Substitutions in a nanobody against holo-[acyl-carrier-protein] synthase

The target is bacterial holo-[acyl-carrier-protein] synthase: MIHGIGIDMVAVSRMRDNIDQYGNNFASKILNDHELKEYESVSSPAHYLAKHFAAKEALTKALGTGFRDGISLKNISIHHETSGQPRIVCDGKTREIMSSIGIVSCHLSLSDEKDYAYACVVLEKTHAAGH

The starting nanobody, numbered sequentially along its chain: QVQLVESGGGLVQAGDSLRLACAASGITVSSYVMGWFRQAPGKEREYIARIGDMFDLTYYADSVKGRYTISRDNAKNTAYLQMNSLKPEDTANYYCAAREYTPKYRGPYDFDYWGQGTQVTVSS

This is the structural model for those sequences.
């Protein structure tokens, strides 16, 4: 059963402008420590941030919450499967809230172009059969 | 039509404080990068402060860091520059500016809308 769907689009130039002005102070607002380590070695920091921010925004839209009640950019991570497929991993208060409302699956699709990154998130929750 | 109107400039003594205001119309200050620049006679315009459109991150030039504070009041649609411990070398015309991002990158110093400026004079 679908709980919610979220989509977000982020301009790469917005990320680049903020990287140029604030450096890692900006990146650390979006990324947790694990993601920051990866960020330091990527070929396009602006595209990396745009994709990660778009994915995290799309998740909060699919939840219907925004960044409130302990749901934060820091307790959402974007990981890659061995296939390269991206997925969302939540911890802390975000994981607790998702569990409390019965979320069992989180689907992520990412795409980017020269100028934009896009993310789509679909959240599924338990059928009422004993979960 | 976008307008930025600076106010609060004037003549003060070294060590005094002053607060500049930038009243905006035609844009929403919470959705734009707001910046302050200054230009002393015979000098190039200096980019001195910024408040970002994301996370309320701020930037200050080294010449003013620790003495100036940029802020905004969304209800009044106004940006502010609080200037403390003023020095004679802070004497300049002060400009408020606003920037939106574009799909093509154009660097951090390219601002779209400008005020007319307000004069700050600091006497020794």
């Amino acid at each position: 059963m679908i709980h919610g769907i979220g989509i977000d689009m982020v301009a790469v130039s917005r990320m680049r402008d903020n990287i140029d002005q604030y450096g890692n102070n900006f990146a650390s607002k979006i990324l947790n420590d694990h993601e920051l380590k990866e960020y330091e070695s990527v070929s396009s920091p602006a595209h990396y941030l745009a994709k990660h921010f778009a994915a995290k925004e799309a998740l909060t839209k699919a939840l219907g919450t925004g960044f409130r009640d302990g749901i934060s950019l820091k307790n959402i991570s974007i990981h890659h499967e061995t296939s390269g497929q991206p997925r969302i991993v939540c911890d802390g208060k975000t994981r607790e809230i998702m569990s409390s409302i019965g979320i069992v699956s989180c689907h992520l699709s990412l795409s980017d172009e020269k100028d934009y990154a896009y993310a789509c998130v679909v959240l599924e929750k338990t059928h009422a059969a004993g979960h | 039509q976008v307008q930025l109107v600076e106010s609060g400039g004037g003549l003060v003594q070294a060590g005094d404080s002053l607060r500049l205001a930038c009243a905006a119309s035609g844009i929403t200050v919470s959705s734009y990068v707001m910046g302050w620049f200054r230009q002393a006679p015979g000098k190039e315009r200096e980019y001195i402060a910024r408040i970002g459109d994301m996370f309320d991150l701020t930037y200050y030039a080294d010449s003013v860091k620790g003495r100036y504070t940029i802020s905004r009041d969304n209800a009044k649609n106004t940006a502010y520059l609080q200037m403390n411990s003023l020095k004679p070398e802070d004497t300049a015309n002060y400009y408020c500016a606003a920037r939106e991002y574009t799909p093509k990158y154009r660097g951090p110093y390219d601002f779209d809308y400008w005020g007319q400026g307000t004069q700050v004079t600091v006497s020794s």

The structures and the effect of each substitution are inferred from computer predictions, not measured.

The first mutant changes the nanobody's glycine 52 to tyrosine, phenylalanine 55 to asparagine and tyrosine 105 to phenylalanine. Predicted affinity falls sharply against the starting design, which remains the reference, the best design so far. In the reference, Phe55 lies against target Phe26, Lys29, Ile30 and Leu73, and Tyr105 hydrogen-bonds to target Asp20. Asparagine probably suits that greasy patch poorly, and Phe105 lacks the bonding hydroxyl, but the mutant cannot be reliably placed on the target.

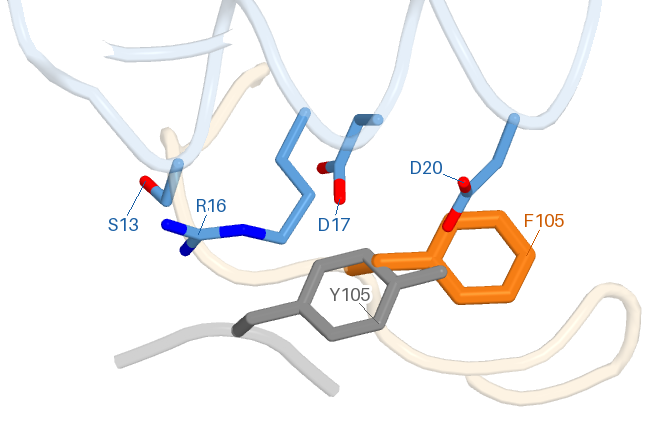
Tyrosine 105 to phenylalanine, overlaid on the reference pose near target Arg16, Asp17 and Asp20, with the old side chain gray, the new one orange and target residues blue. Each close-up shows one of several predicted models, with close polar atoms joined by dashes; the description keeps to bonds found in a majority of the models.

Changing phenylalanine 55 to threonine, proline 103 to lysine and lysine 104 to arginine is expected to reduce affinity greatly. No dependable complex emerges. Threonine may be too small to cover the hydrophobic patch, although losing Pro103, which rests against target Tyr116, could also matter.

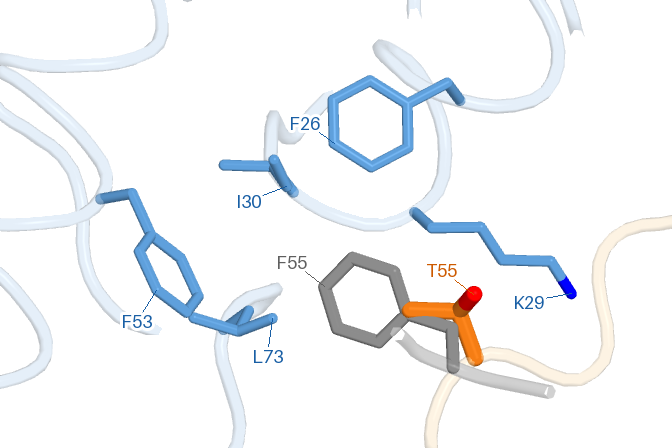
Phenylalanine 55 to threonine, among target Phe26, Lys29, Ile30, Phe53 and Leu73.

A mutant with arginine 99 to tyrosine and tyrosine 105 to tryptophan ranks worse. Position 99 trades a salt bridge with target Asp17 for a hydrogen bond to target Gln21, while Trp105 keeps none of the tyrosine's contacts with target Arg16, Asp17 and Asp20. Either loss could account for the decline.

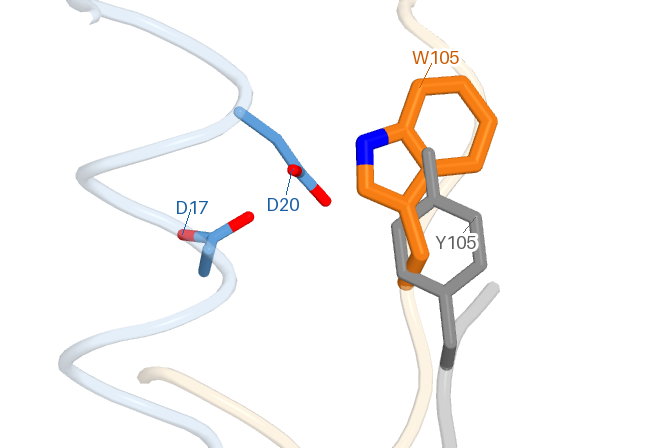
Tyrosine 105 to tryptophan near target Asp17 and Asp20, with the reference overlaid on the mutant's pose.

Together, arginine 50 to histidine, leucine 57 to glutamine and proline 108 to lysine are predicted to be very damaging. In the reference, Arg50 hydrogen-bonds to target Gln21, and Leu57 sits against target Tyr22, Phe26 and Lys29. A polar glutamine may fit that largely aromatic surface badly, but the mutant's placement is too uncertain to tell.

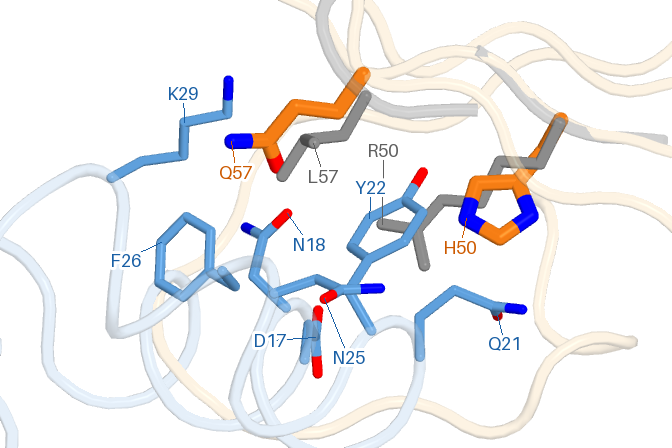
Leucine 57 to glutamine and arginine 50 to histidine, overlaid on the reference pose near target Gln21, Tyr22, Phe26 and Lys29.

With valine 29 to isoleucine, arginine 50 to asparagine and tyrosine 109 to glutamate, predicted affinity increases. Asn50 keeps the hydrogen bond to target Gln21 and adds one to Tyr22. Nearby, binder Asp53 gains a bond to target Asn18, and binder Leu57 reaches target Asn25. Positions 29 and 109 make no lasting contact, so the compact amide at 50 is the likeliest contributor, though it is not tested alone. This mutant becomes the reference.

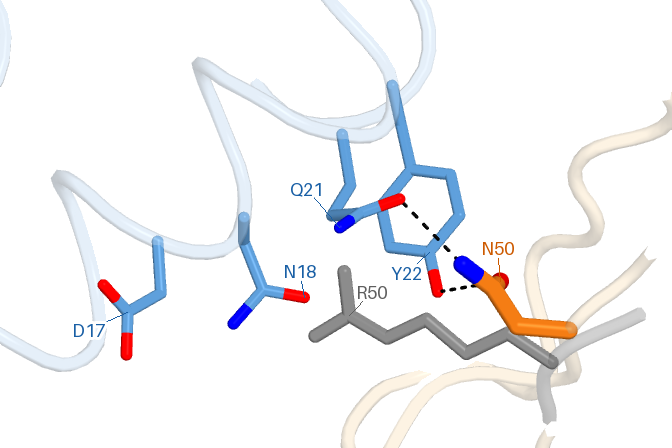
Arginine 50 to asparagine, beside target Asp17, Asn18, Gln21 and Tyr22.

Lysine 104 to arginine is predicted to be tolerated, ranking about level with the reference. Both side chains are positive and neither engages the target steadily. The substitution is not kept.

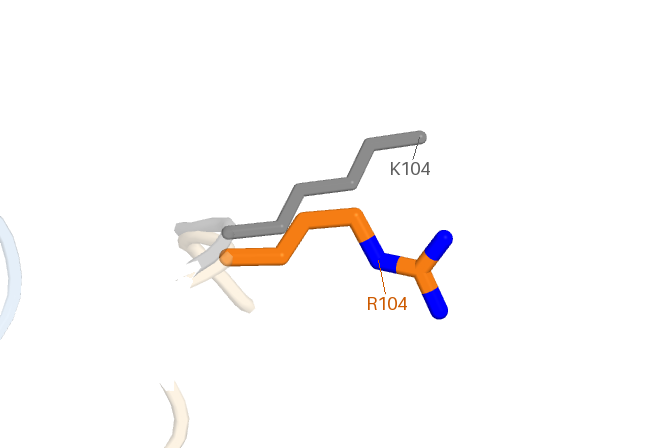
Lysine 104 to arginine, with no target residue near enough to show.

Combining phenylalanine 55 to leucine, threonine 58 to proline and arginine 99 to lysine is predicted to impair binding severely, and leaves the bound arrangement unresolved. Leucine offers the hydrophobic patch less surface, proline may distort the backbone beside binder Leu57, and lysine may not reproduce arginine's salt bridge to target Asp17. These effects cannot be separated.

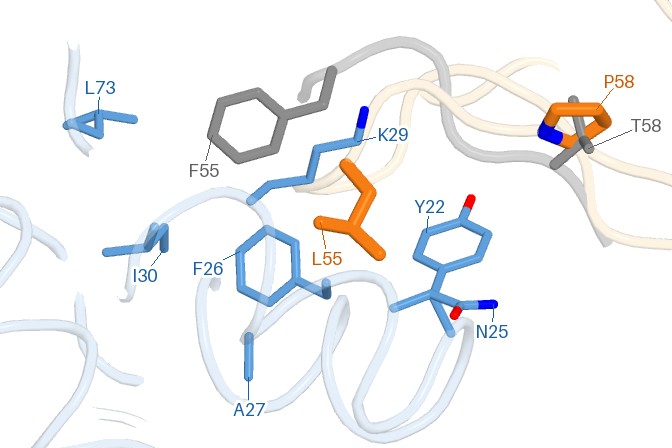
Phenylalanine 55 to leucine and threonine 58 to proline, overlaid on the reference pose near target Tyr22, Phe26, Lys29, Ile30 and Leu73.

The mutant carrying aspartate 53 to methionine and tyrosine 101 to tryptophan ranks far worse. Methionine cannot replace Asp53's salt bridge to target Arg14, and tryptophan adds bulk where Tyr101 meets target Ala11 and Arg14. Both may disturb the fit around that arginine, though there is no trustworthy structure to confirm it.

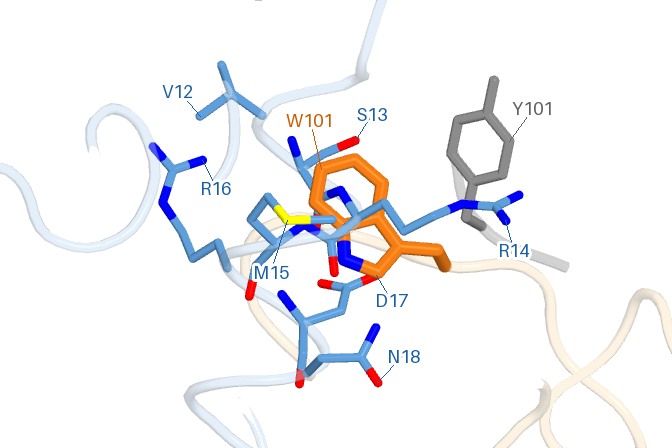
Tyrosine 101 to tryptophan, overlaid on the reference pose along target Val12 to Asn18.

Tyrosine 105 to proline is expected to enhance affinity. The contacts do not explain why: proline gives up the tyrosine's interactions with target Arg16 and Asp20, binder Arg99 loses its salt bridge, and binder Pro103 loses a backbone hydrogen bond to target Ser13. Proline might stiffen the CDR3 loop in a useful shape. It is carried into the new reference.

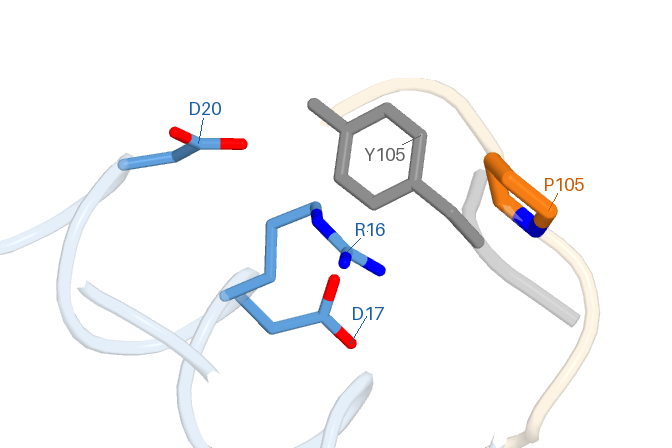
Tyrosine 105 to proline, near target Arg16, Asp17 and Asp20.

After serine 31 to aspartate and glycine 52 to serine, predicted affinity decreases. Ser31's faint contact with target Arg14 disappears. Position 52 exchanges a backbone hydrogen bond to target Tyr22 for packing against that residue and a bond to target Asn18. These changes offer no clear cause, and the reference stands.

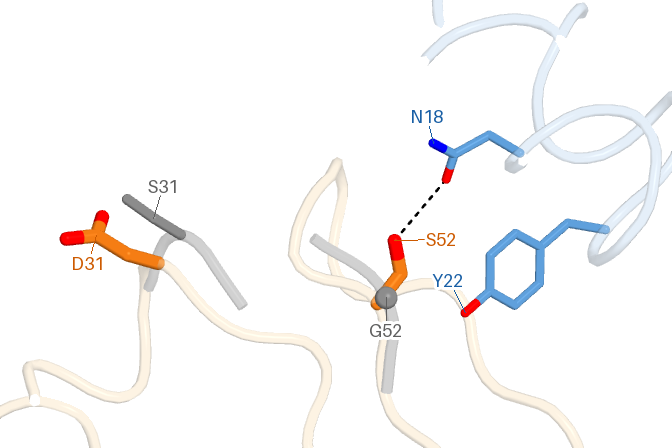
Glycine 52 to serine and serine 31 to aspartate, with target Asn18 and Tyr22.

Pairing valine 33 to proline with glycine 52 to serine is predicted to improve binding. Ser52 again meets target Asn18 and Tyr22, while position 33 still has no steady contact. Binder Arg99 recovers its salt bridge, Leu57 gains a backbone bond to target Tyr22, and Tyr101 reaches target Asp17, although binder Asp53 lets go of target Asn18. Since Ser52 appears in both this mutant and the previous one, its companion makes the difference: Pro33 may help shape the loops, Asp31 may do harm, or both. Pro33 and Ser52 join the reference.

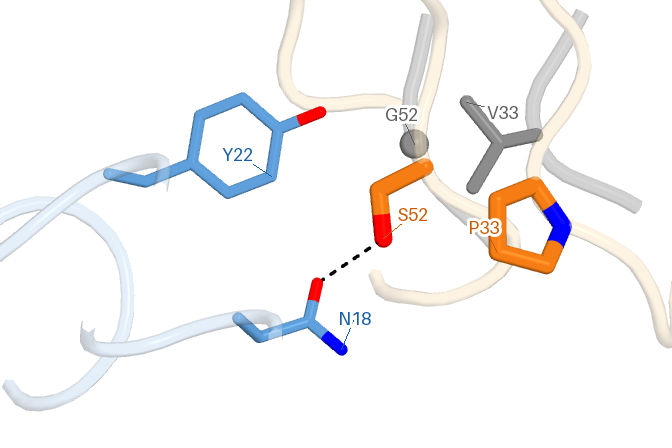
Glycine 52 to serine and valine 33 to proline, with target Asn18 and Tyr22.

Aspartate 53 to glutamate, phenylalanine 55 to methionine and tyrosine 101 to phenylalanine together bring a large decrease in predicted affinity. Glu53 keeps the salt bridge and bonds to target Asn18, but Met55 contacts target Phe53 in place of Phe26, and Phe101 has no hydroxyl for Asn18. Binder Ser52 and Leu57 also lose hydrogen bonds. Conservative substitutions can apparently add up to a much poorer fit.

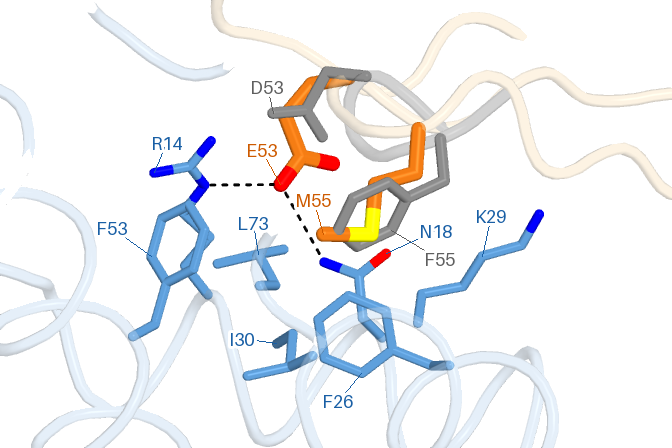
Phenylalanine 55 to methionine and aspartate 53 to glutamate, with target Arg14, Asn18, Phe26, Ile30 and Phe53.

Isoleucine 51 to tyrosine with threonine 58 to asparagine ranks far below the reference. Both positions only graze target Tyr22, before and after, so the effect is probably indirect, through the shape of CDR2. Consistent with this, binder Met54 loses contact with target Arg14 and Met15, and Ser52 no longer bonds to target Asn18.

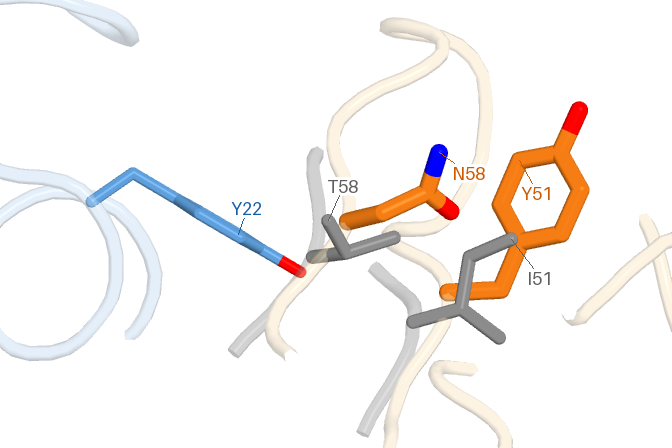
Isoleucine 51 to tyrosine and threonine 58 to asparagine, near target Tyr22.

On its own, aspartate 53 to serine is predicted to be highly damaging. The neutral serine loses the salt bridge to target Arg14 and finds no other partner, and the hydrogen bonds from binder Ser52 and Leu57 go too. This suggests that the charge pair anchors the surrounding loop.

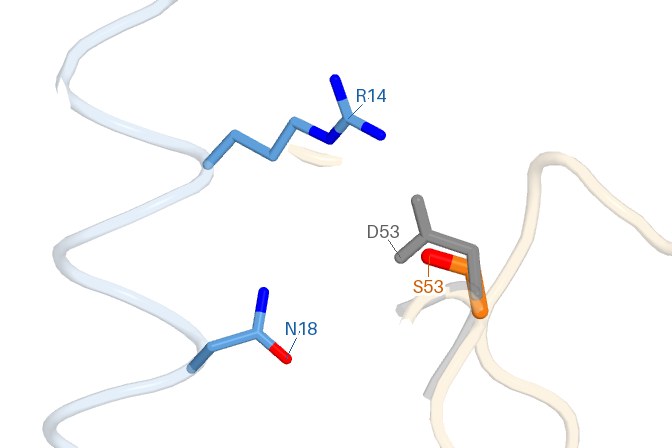
Aspartate 53 to serine, beside target Arg14 and Asn18.

Tyrosine 101 to tryptophan, now alone, is expected to reduce affinity markedly. The larger ring still lies along target Ser13, Arg14 and Asp17 but loses the hydrogen bond to Asn18. Binder Leu57's bond to target Tyr22 and Pro103's contact with target Asp115 also vanish. The Phe101 mutant shares these losses, which suggests that tyrosine's hydroxyl matters as well as its ring.

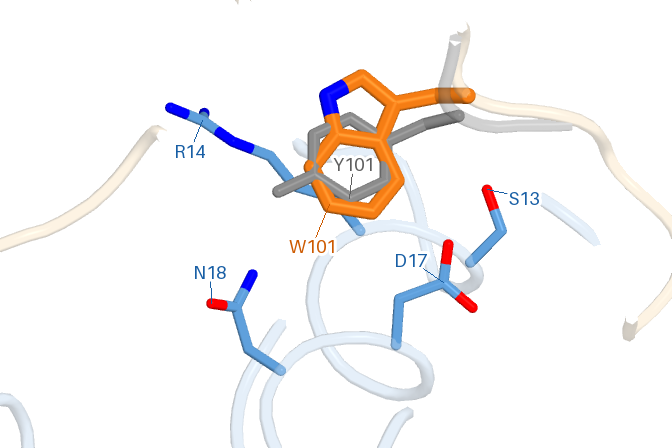
Tyrosine 101 to tryptophan, against target Ser13, Arg14, Asp17 and Asn18.

The best design overall carries Ile29, Pro33, Asn50, Ser52, Pro105 and Glu109. It ranks far better than the start, and its interface is predicted with confidence. Its sequence is: QVQLVESGGGLVQAGDSLRLACAASGITISSYPMGWFRQAPGKEREYIANISDMFDLTYYADSVKGRYTISRDNAKNTAYLQMNSLKPEDTANYYCAAREYTPKPRGPEDFDYWGQGTQVTVSS

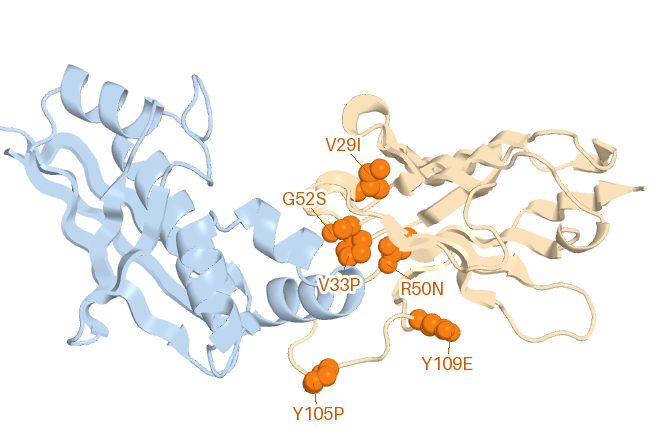
The final complex, with the target pale blue, the nanobody pale orange and the substituted side chains as orange spheres.

Against this target, the predictions favor an interface carried by CDR2 and CDR3. Its hydrophobic center is binder Met54, Phe55 and Leu57, gathered around target Phe26, with Phe55 extending to target Ile30 and Leu73. Every mutant replacing Phe55 ranks far worse, though each also carries other substitutions. The clearest preferences are for aspartate at 53, paired with target Arg14, and tyrosine at 101, bonded to target Asn18.

Around these, the predictions favor small polar side chains at 50 and 52 facing target Asn18, Gln21 and Tyr22, with Ser52 supported only alongside Pro33. They also favor arginine at 99 opposite target Asp17, and proline at 105, which in the final complex rests against target Arg16. They argue against removing the charge at 53, swapping the ring at 101, putting polar residues at 55 or 57, and assuming that loop neighbors such as 51 and 58 are free to change because they make little contact.